A nanobody against a DUF5615 domain-containing protein

The surface this nanobody covers has two parts. A helical stretch of the target presents charged side chains alongside aromatic ones, and neighbouring strands offer a hydrophobic patch bordered by arginines. Every structure and every effect on binding described here is computed, not measured.

Target sequence: MKFLVDENTGIKVSHFLSEQGYDSVSATEKFLGFTDKVILKKAEQEKRIVITNDKDFGDLIFYHGLNSRGVVLLRLVDESVQNKIKIIKILLEKHQDKIKGNFVVVSENNIRVRKL

Starting nanobody: EVQLVESGGGLVQPGGSLRLSCVGSGRGFGDYSVGWYRQAPGQEPEFLARIFTSGGTYYADSVKGRFTISRDLAKSTVYLQMDYLKPEDTAVYYCNAFNVDTLEDAWGQGTQVTVSS

Predicted complex (target, then binder):
């Protein structure tokens, strides 16, 4: 799986994914200054799953007709980098089959999934 | 479960204005983002505008500057103000409500807008 991590989720999350052997890019590293629509189009062209903690960006993806290889929306109480990485690690270890082609909303204690 | 009813459509001359209303029933309407879409016969549906639960707005390039989305939460209503209407704006207009935390959505039945001399 390939990932695109948006600016609000953080560059350190993208670096963690790369260290684990995934092809991951950060919006702040590769696509600085691009609009949300452009970022989504690039994620689709490069076959990347988008990871975001921005509720409005998640809503934008779902209902604006922009196609996506999958979206993970982080809705965490603890927004520290350490907790984001912990939750993403659990998601990849136990729920990897639920990500591709789906909109996934994940918190510390819950996962919701809906087909894109 | 939210239910939506659109109103305010009708016949208007080119250059005229209309205000569409999307009225939500059910509790928690403020927990939904609301968007407007349109579909002309033989065409794919077109996104127009959305107002998020934050109050932020987003517009399609095709209507930016002519259409304005707004809300009145006390009345559980979202509006689409449409100015400088053109014959190309003729379509059925639909509203949509979405809660990104629950992934619950709803669509209205549509209201016809016809722009003609």
């Amino acid at each position: 799986m390939k990932f695109l991590v948006d600016e609000n989720t953080g560059i350190k999350v993208s670096h963690f994914l790369s260290e684990q052997g995934y092809d991951s890019v950060s919006a702040t590293e590769k696509f600085l200054g691009f609009t949300d629509k452009v970022i989504l189009k690039k994620a689709e062209q490069e076959k990347r799953i988008v990871i975001t903690n921005d509720k409005d960006f998640g809503d934008l993806i779902f209902y604006h007709g922009l196609n996506s290889r999958g979206v993970v929306l982080l809705r965490l109480v603890d927004e520290s980098v350490q907790n984001k990485i912990k939750i993403i690690k659990i998601l990849l270890e136990k729920h990897q089959d639920k990500i591709k082609g789906n909109f996934v909303v994940v918190s510390e204690n819950n996962i919701r999934v809906r087909k894109l | 479960e939210v239910q939506l009813v659109e109103s305010g459509g009708g016949l208007v001359q080119p250059g005229g204005s209309l205000r569409l209303s999307c009225v939500g029933s059910g509790r928690g309407f403020g927990d939904y983002s609301v968007g407007w879409y349109r579909q002309a016969p033989g065409q794919e549906p077109e996104f127009l505008a959305r107002i998020f639960t934050s109050g932020g707005t987003y517009y399609a390039d095709s209507v930016k500057g002519r259409f304005t989305i707004s809300r009145d939460l006390a009345k559980s209503t979202v509006y689409l103000q449409m100015d400088y209407l053109k014959p190309e704006d003729t379509a059925v207009y639909y509203c949509n409500a979405f809660n990104v935390d629950t992934l619950e959505d709803a669509w209205g039945q549509g209201t016809q807008v016809t722009v003609s001399s």

Numbering runs sequentially along each chain, without an antibody scheme, and edits always belong to the binder. At the start, the binder's CDR1 and CDR2 loops lie along the helical stretch, around target D56, D59, Y63 and H64, while CDR3 reaches across to the strands. Each variant is compared with the reference, the best design so far.

What happens when the starting design receives S33I/V100W/D105W?

Prediction: The variant is much less likely to bind, by the model, and has no reliable pose. Binder S33 hydrogen-bonds to target D59 in the reference, and binder D105 forms a salt bridge with target R114. Isoleucine and tryptophan cannot reproduce those bonds. A tryptophan may also crowd the site where binder V100 meets target K55, L73 and F103.

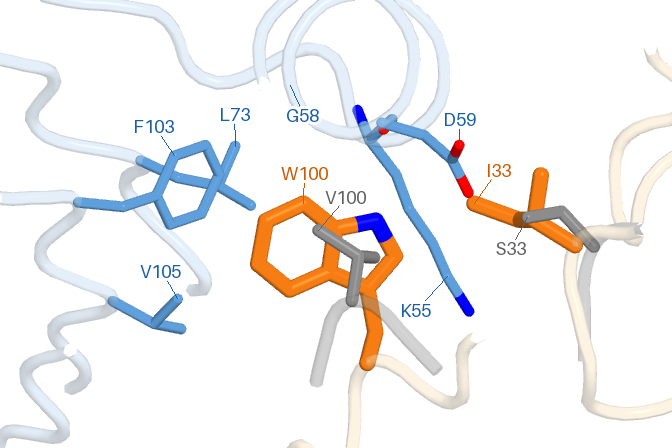
V100W and S33I laid onto the earlier pose near target K55, D59, L73 and F103, with old side chains gray, new ones orange and target residues blue. In every panel, a dashed line is a polar contact in that particular model; some don't hold up in repeat predictions, and the text doesn't count them.

How does R50G/D105S fare?

Prediction: The model makes it more likely to bind, and it becomes the reference. In CDR2, glycine gives up the arginine's salt bridge with target D59 and its packing on Y63 and H64. Binder S105 only grazes target F62 and R114. Meanwhile binder F47 and F52 gain contact with target Y63, so removing the long arginine may let that ring settle against the nanobody. The two edits cannot be credited separately.

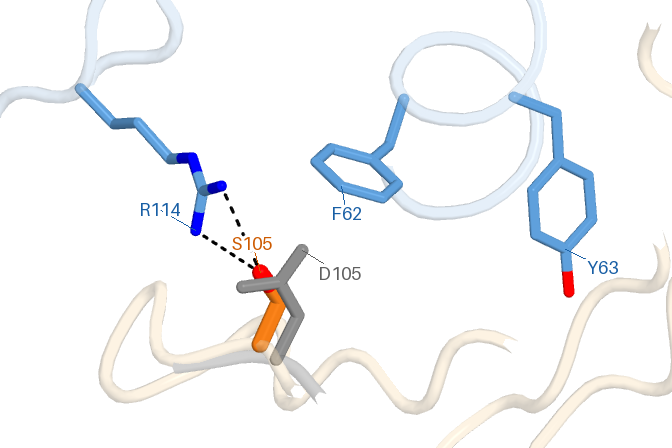
D105S beside target F62, Y63 and R114.

What about I51Y/Y58N/S105D?

Prediction: This variant is also more likely to bind, by the model, and takes over as the reference. The restored binder D105 pairs its negative charge with target R114 and rests on F62. The smaller binder N58 lets go of target K37 but keeps the packing on L60 and H64 and the hydrogen bond to H64. Binder Y51 makes no lasting contact. Binder S33 and G35 gain backbone hydrogen bonds with target Y63, which suggests a closer fit around that tyrosine.

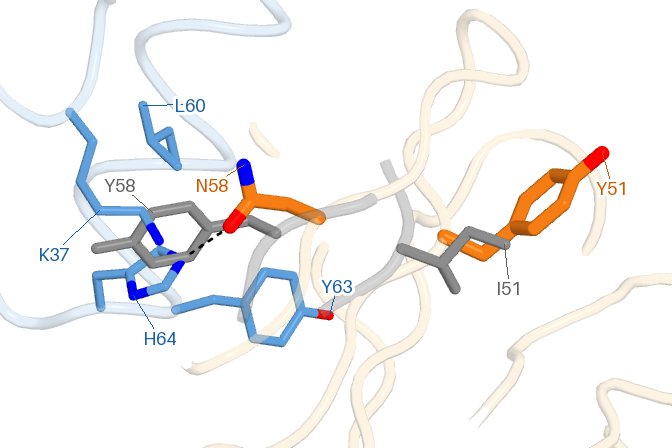
Y58N and I51Y with target K37, L60, Y63 and H64.

Where does A97I/F98L/T102Q, all in CDR3, leave the design?

Prediction: Much less likely to bind, according to the model. Binder I97 stays marginal, L98 still lies against target F62 and Y63 and adds a backbone bond to Y63, and Q102 gains a hydrogen bond to target R112. These contacts do not explain the drop. The cost may lie elsewhere, as binder S33 and G35 each lose a bond to target Y63, and binder F52 leaves target D56.

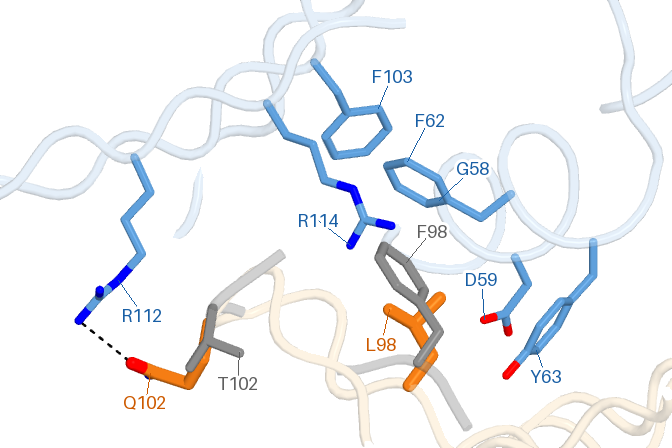
F98L and T102Q near target F62, Y63 and R112.

What does the model make of F52L/Y59F/D101V/T102K?

Prediction: It finds this variant more likely to bind, and all four edits pass into the new reference. Binder L52 keeps the former ring's packing on target D56, L60 and Y63, though not D59. Binder F59 loses a backbone bond to target K37, and K102 remains peripheral. Binder V101 trades salt bridges with target K55 and R75, and a backbone bond to R112, for packing on K55. Exposed salt bridges often contribute little, since water competes for both partners. New backbone bonds, from binder V34 to target Y63 and binder T53 to target D56, may outweigh the losses.

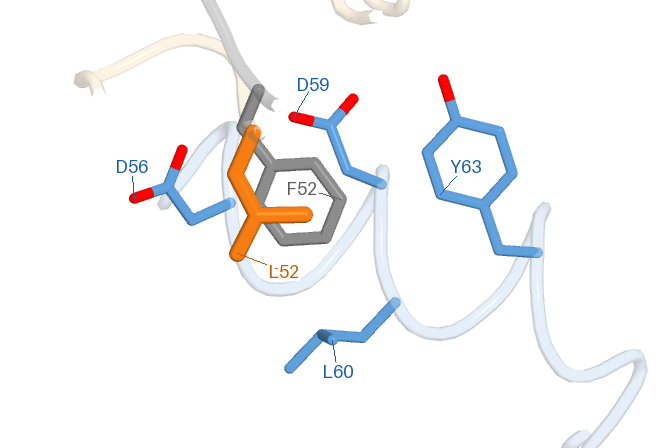
F52L among target D56, D59, L60 and Y63.

What follows from G35F/S54N/F98R/L103Y?

Prediction: Binding becomes far less likely in the model, which cannot place the nanobody with confidence. Binder G35 lies right by target Y63, probably leaving little room for a ring. Binder S54 hydrogen-bonds to target D56, F98 covers target D59 and F62, and L103 nestles among target F103, V105, R112, V113 and R114. Any of these fits could be spoiled.

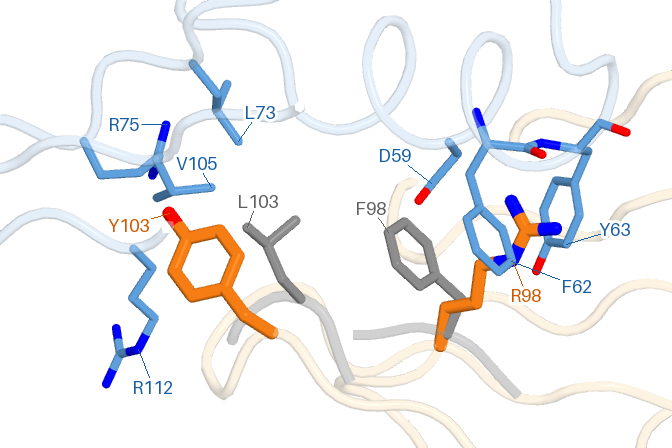
L103Y and F98R laid onto the earlier pose, near target D59, F62, V105 and R112.

And S33N/N58H/V100N/L103W?

Prediction: By the model, it is much less likely to bind, with no trustworthy pose. Asparagine puts a polar amide where binder V100 meets hydrophobic target L73 and F103, and tryptophan may overfill the neighbouring leucine's site. The other edits alter the side chains that bond binder S33 to target D59 and Y63, and binder N58 to target H64.

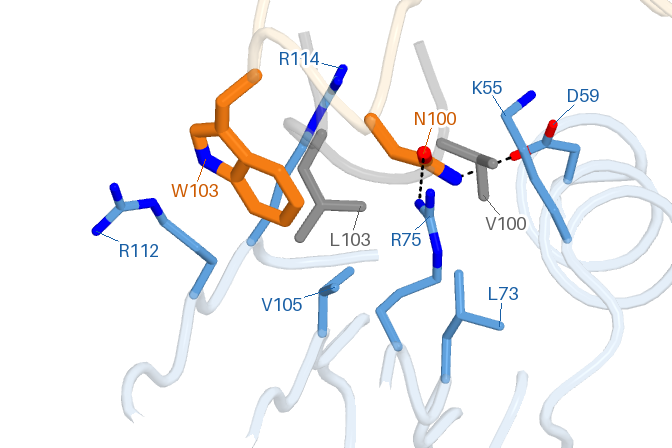
L103W and V100N near target K55, L73, V105, R112 and R114.

How do the odds change with T53A/S54R/N96F/L103I?

Prediction: They fall sharply, by the model, and no dependable pose emerges. Binder T53 and S54 offer hydroxyls to target D59 and D56, a natural match for carboxylates, and both hydroxyls are removed. Binder N96, against target F62, grows into a ring. Isoleucine matches leucine in size but branches nearer the backbone, which might matter against the strands, though this variant cannot show it.

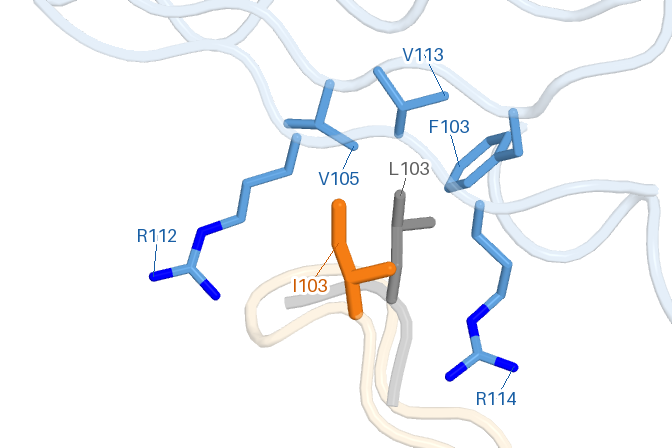
L103I against target F103, V105, R112, V113 and R114.

What is the effect of T53N/N96W/E104W?

Prediction: The modelled likelihood of binding drops steeply, and the placement is uncertain. Asparagine remains polar but may miss the geometry with which binder T53 bonds to target D59. Binder E104 hardly reaches target R114, so it has little contact to lose, whereas a tryptophan at binder position 96 could crowd target F62.

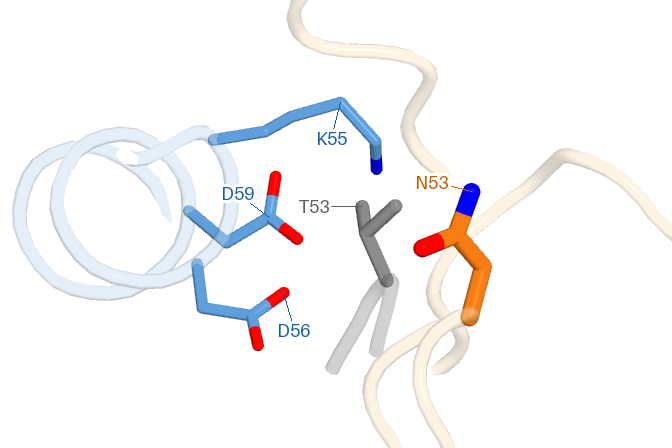
T53N beside target K55, D56 and D59.

How does G35D/T53H/D105E compare?

Prediction: It is far less likely to bind, by the model, and again lacks a credible pose. Aspartate brings a charge into the close approach between binder G35 and target Y63. Histidine replaces the compact binder T53 beside target D56 and D59. Glutamate preserves the charge that pairs binder D105 with target R114, but reaches further. Which change matters most is unresolved.

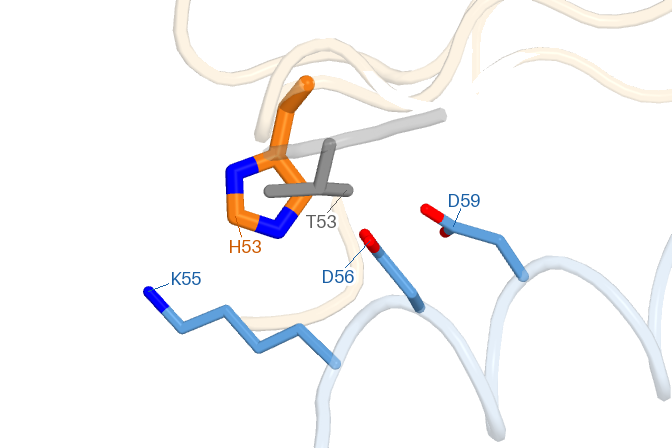
T53H laid onto the earlier pose beside target K55, D56 and D59.

What comes of G50R/V100G?

Prediction: The model rates binding much less likely. Binder R50 regains its salt bridge with target D59 and its packing on Y63 and H64, but binder S33 loses its hold on target Y63. Binder G100 only brushes the patch that valine filled at target K55, L73 and F103. Alongside the earlier R50G variant, this suggests that arginine competes for space around target Y63, although the missing valine could also account for the result.

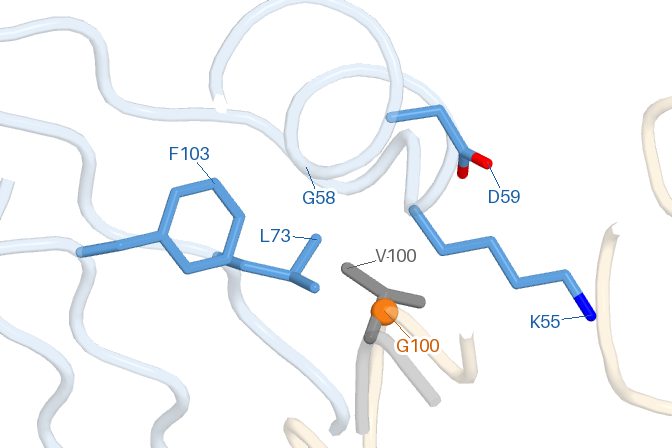
V100G facing target K55, G58, L73 and F103.

What if the edits are G30S/V34M/N58K/V100G?

Prediction: This combination is much less likely to bind, by the model, and its pose is unreliable. Binder G30 has no stable contact to lose, and V34 bonds to target Y63 through the backbone. Lysine may not preserve the bond from binder N58 to target H64. Glycine again strips away the valine's packing on target L73 and F103, this time without R50.

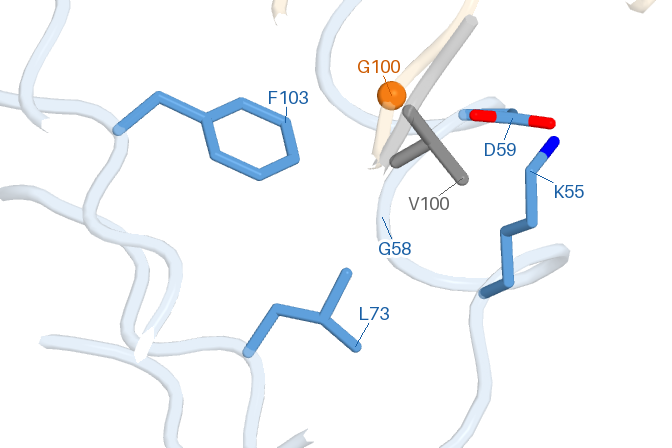
V100G near target K55, D59, L73 and F103.

Where does G35L/V100L/L103Y/E104P land?

Prediction: Far below the reference in modelled likelihood of binding, without a convincing pose. Three binder positions that fit closely grow larger: G35 by target Y63, V100 by target L73 and F103, and L103 on the strands. Proline also constrains the CDR3 backbone next to the bond from binder L103 to target R114. Either crowding or a reshaped loop could be responsible.

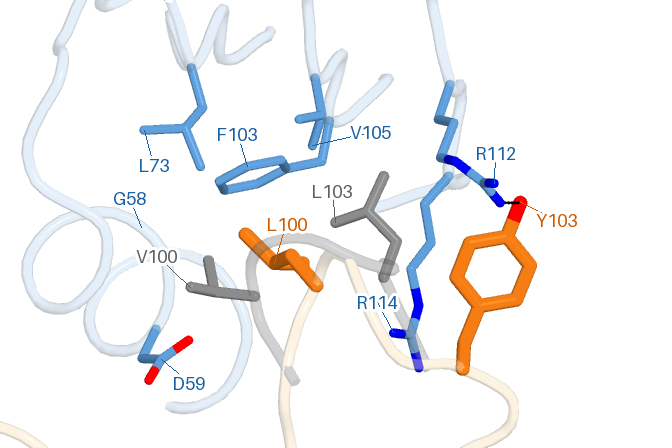
V100L and L103Y near target L73, F103, V105, R112 and R114.

What does L52H/S54L/V101I do?

Prediction: It leaves the nanobody much less likely to bind, by the model, with no well-defined placement. Histidine puts a polar ring where binder L52 meets target L60 and Y63, and leucine cannot supply the hydroxyl that binder S54 offers target D56. The change at binder V101, beside target K55, is chemically the mildest.

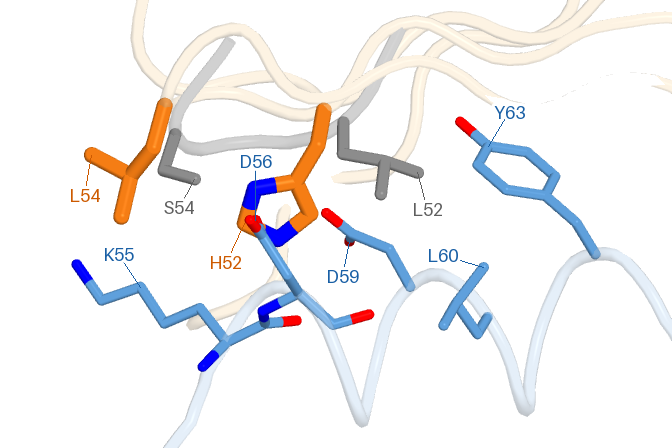
L52H and S54L laid onto the earlier pose near target D56, L60 and Y63.

How about V34M/S54R/F98W/E104D?

Prediction: Binding is far less likely, in the model's estimate. Yet binder M34 keeps the backbone bond to target Y63, and D104 stays marginal. Binder R54 gains a salt bridge with target D54, and W98 adds a hydrogen bond to target D59 and packing on R114. The side-chain bond from binder position 54 to target D56 disappears, as does the backbone bond from binder G35 to target Y63. Those losses may outweigh the gains, but the contacts do not fully explain so large a fall.

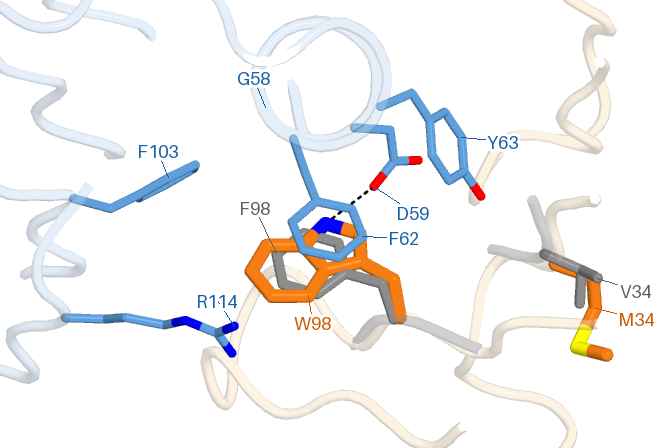
F98W and V34M with target D59, F62, Y63 and R114.

And what of V34Y/L52F/F98G?

Prediction: The variant is much less likely to bind, by the model. Binder G98 abandons the packing on target D59 and F62. Binder Y34 makes its backbone bond to target H64 instead of Y63, binder F52 likewise shifts toward H64, and binder S33 loses its bonds to target D59 and Y63. The nanobody appears to slip along the helix. Earlier references carry F52, so that ring alone is an unlikely explanation.

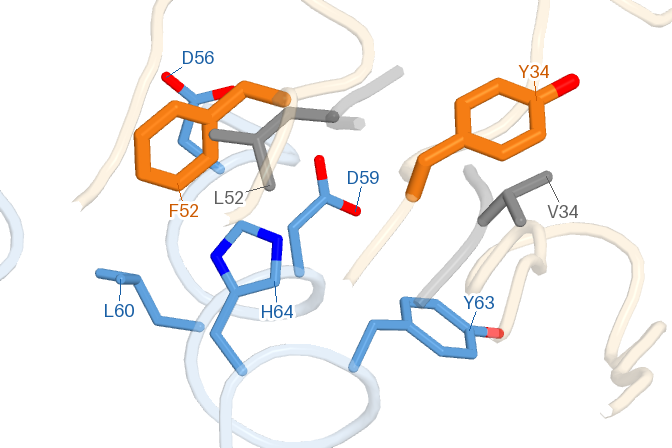
L52F and V34Y along target D56, D59, L60, Y63 and H64.

The best design overall carries R50G/I51Y/F52L/Y58N/Y59F/D101V/T102K, with binder D105 back as it began. By the model, it is far more likely to bind than the starting nanobody, and its interface is predicted with confidence.

Final nanobody: EVQLVESGGGLVQPGGSLRLSCVGSGRGFGDYSVGWYRQAPGQEPEFLAGYLTSGGTNFADSVKGRFTISRDLAKSTVYLQMDYLKPEDTAVYYCNAFNVVKLEDAWGQGTQVTVSS

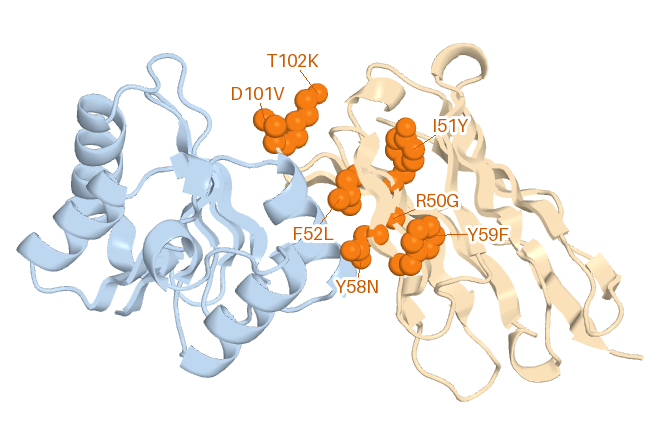
The whole final complex, with the target pale blue, the binder pale orange and side chains that differ from the start as orange spheres.

So what does this target want? Because edits always come in groups, these preferences are inferences. The predictions favor room around target Y63, with glycine at binder positions 35 and 50, backbone bonds from binder residues 33 to 35, and packing from binder Y37, F47 and L52. They favor small hydroxyl side chains, binder S33, T53 and S54, facing target D56 and D59, with binder N58 bonding to target H64.

In CDR3, they favor binder N96 and F98 against target F62, and V100 and L103 on the hydrophobic patch formed by target L73, F103 and V105. Binder D105 suits target R114, although one improved variant does without it. They argue against filling the space around target Y63, changing the size or polarity of binder V100 and L103, or adding salt bridges at the expense of the close hydrogen bonds along the helix.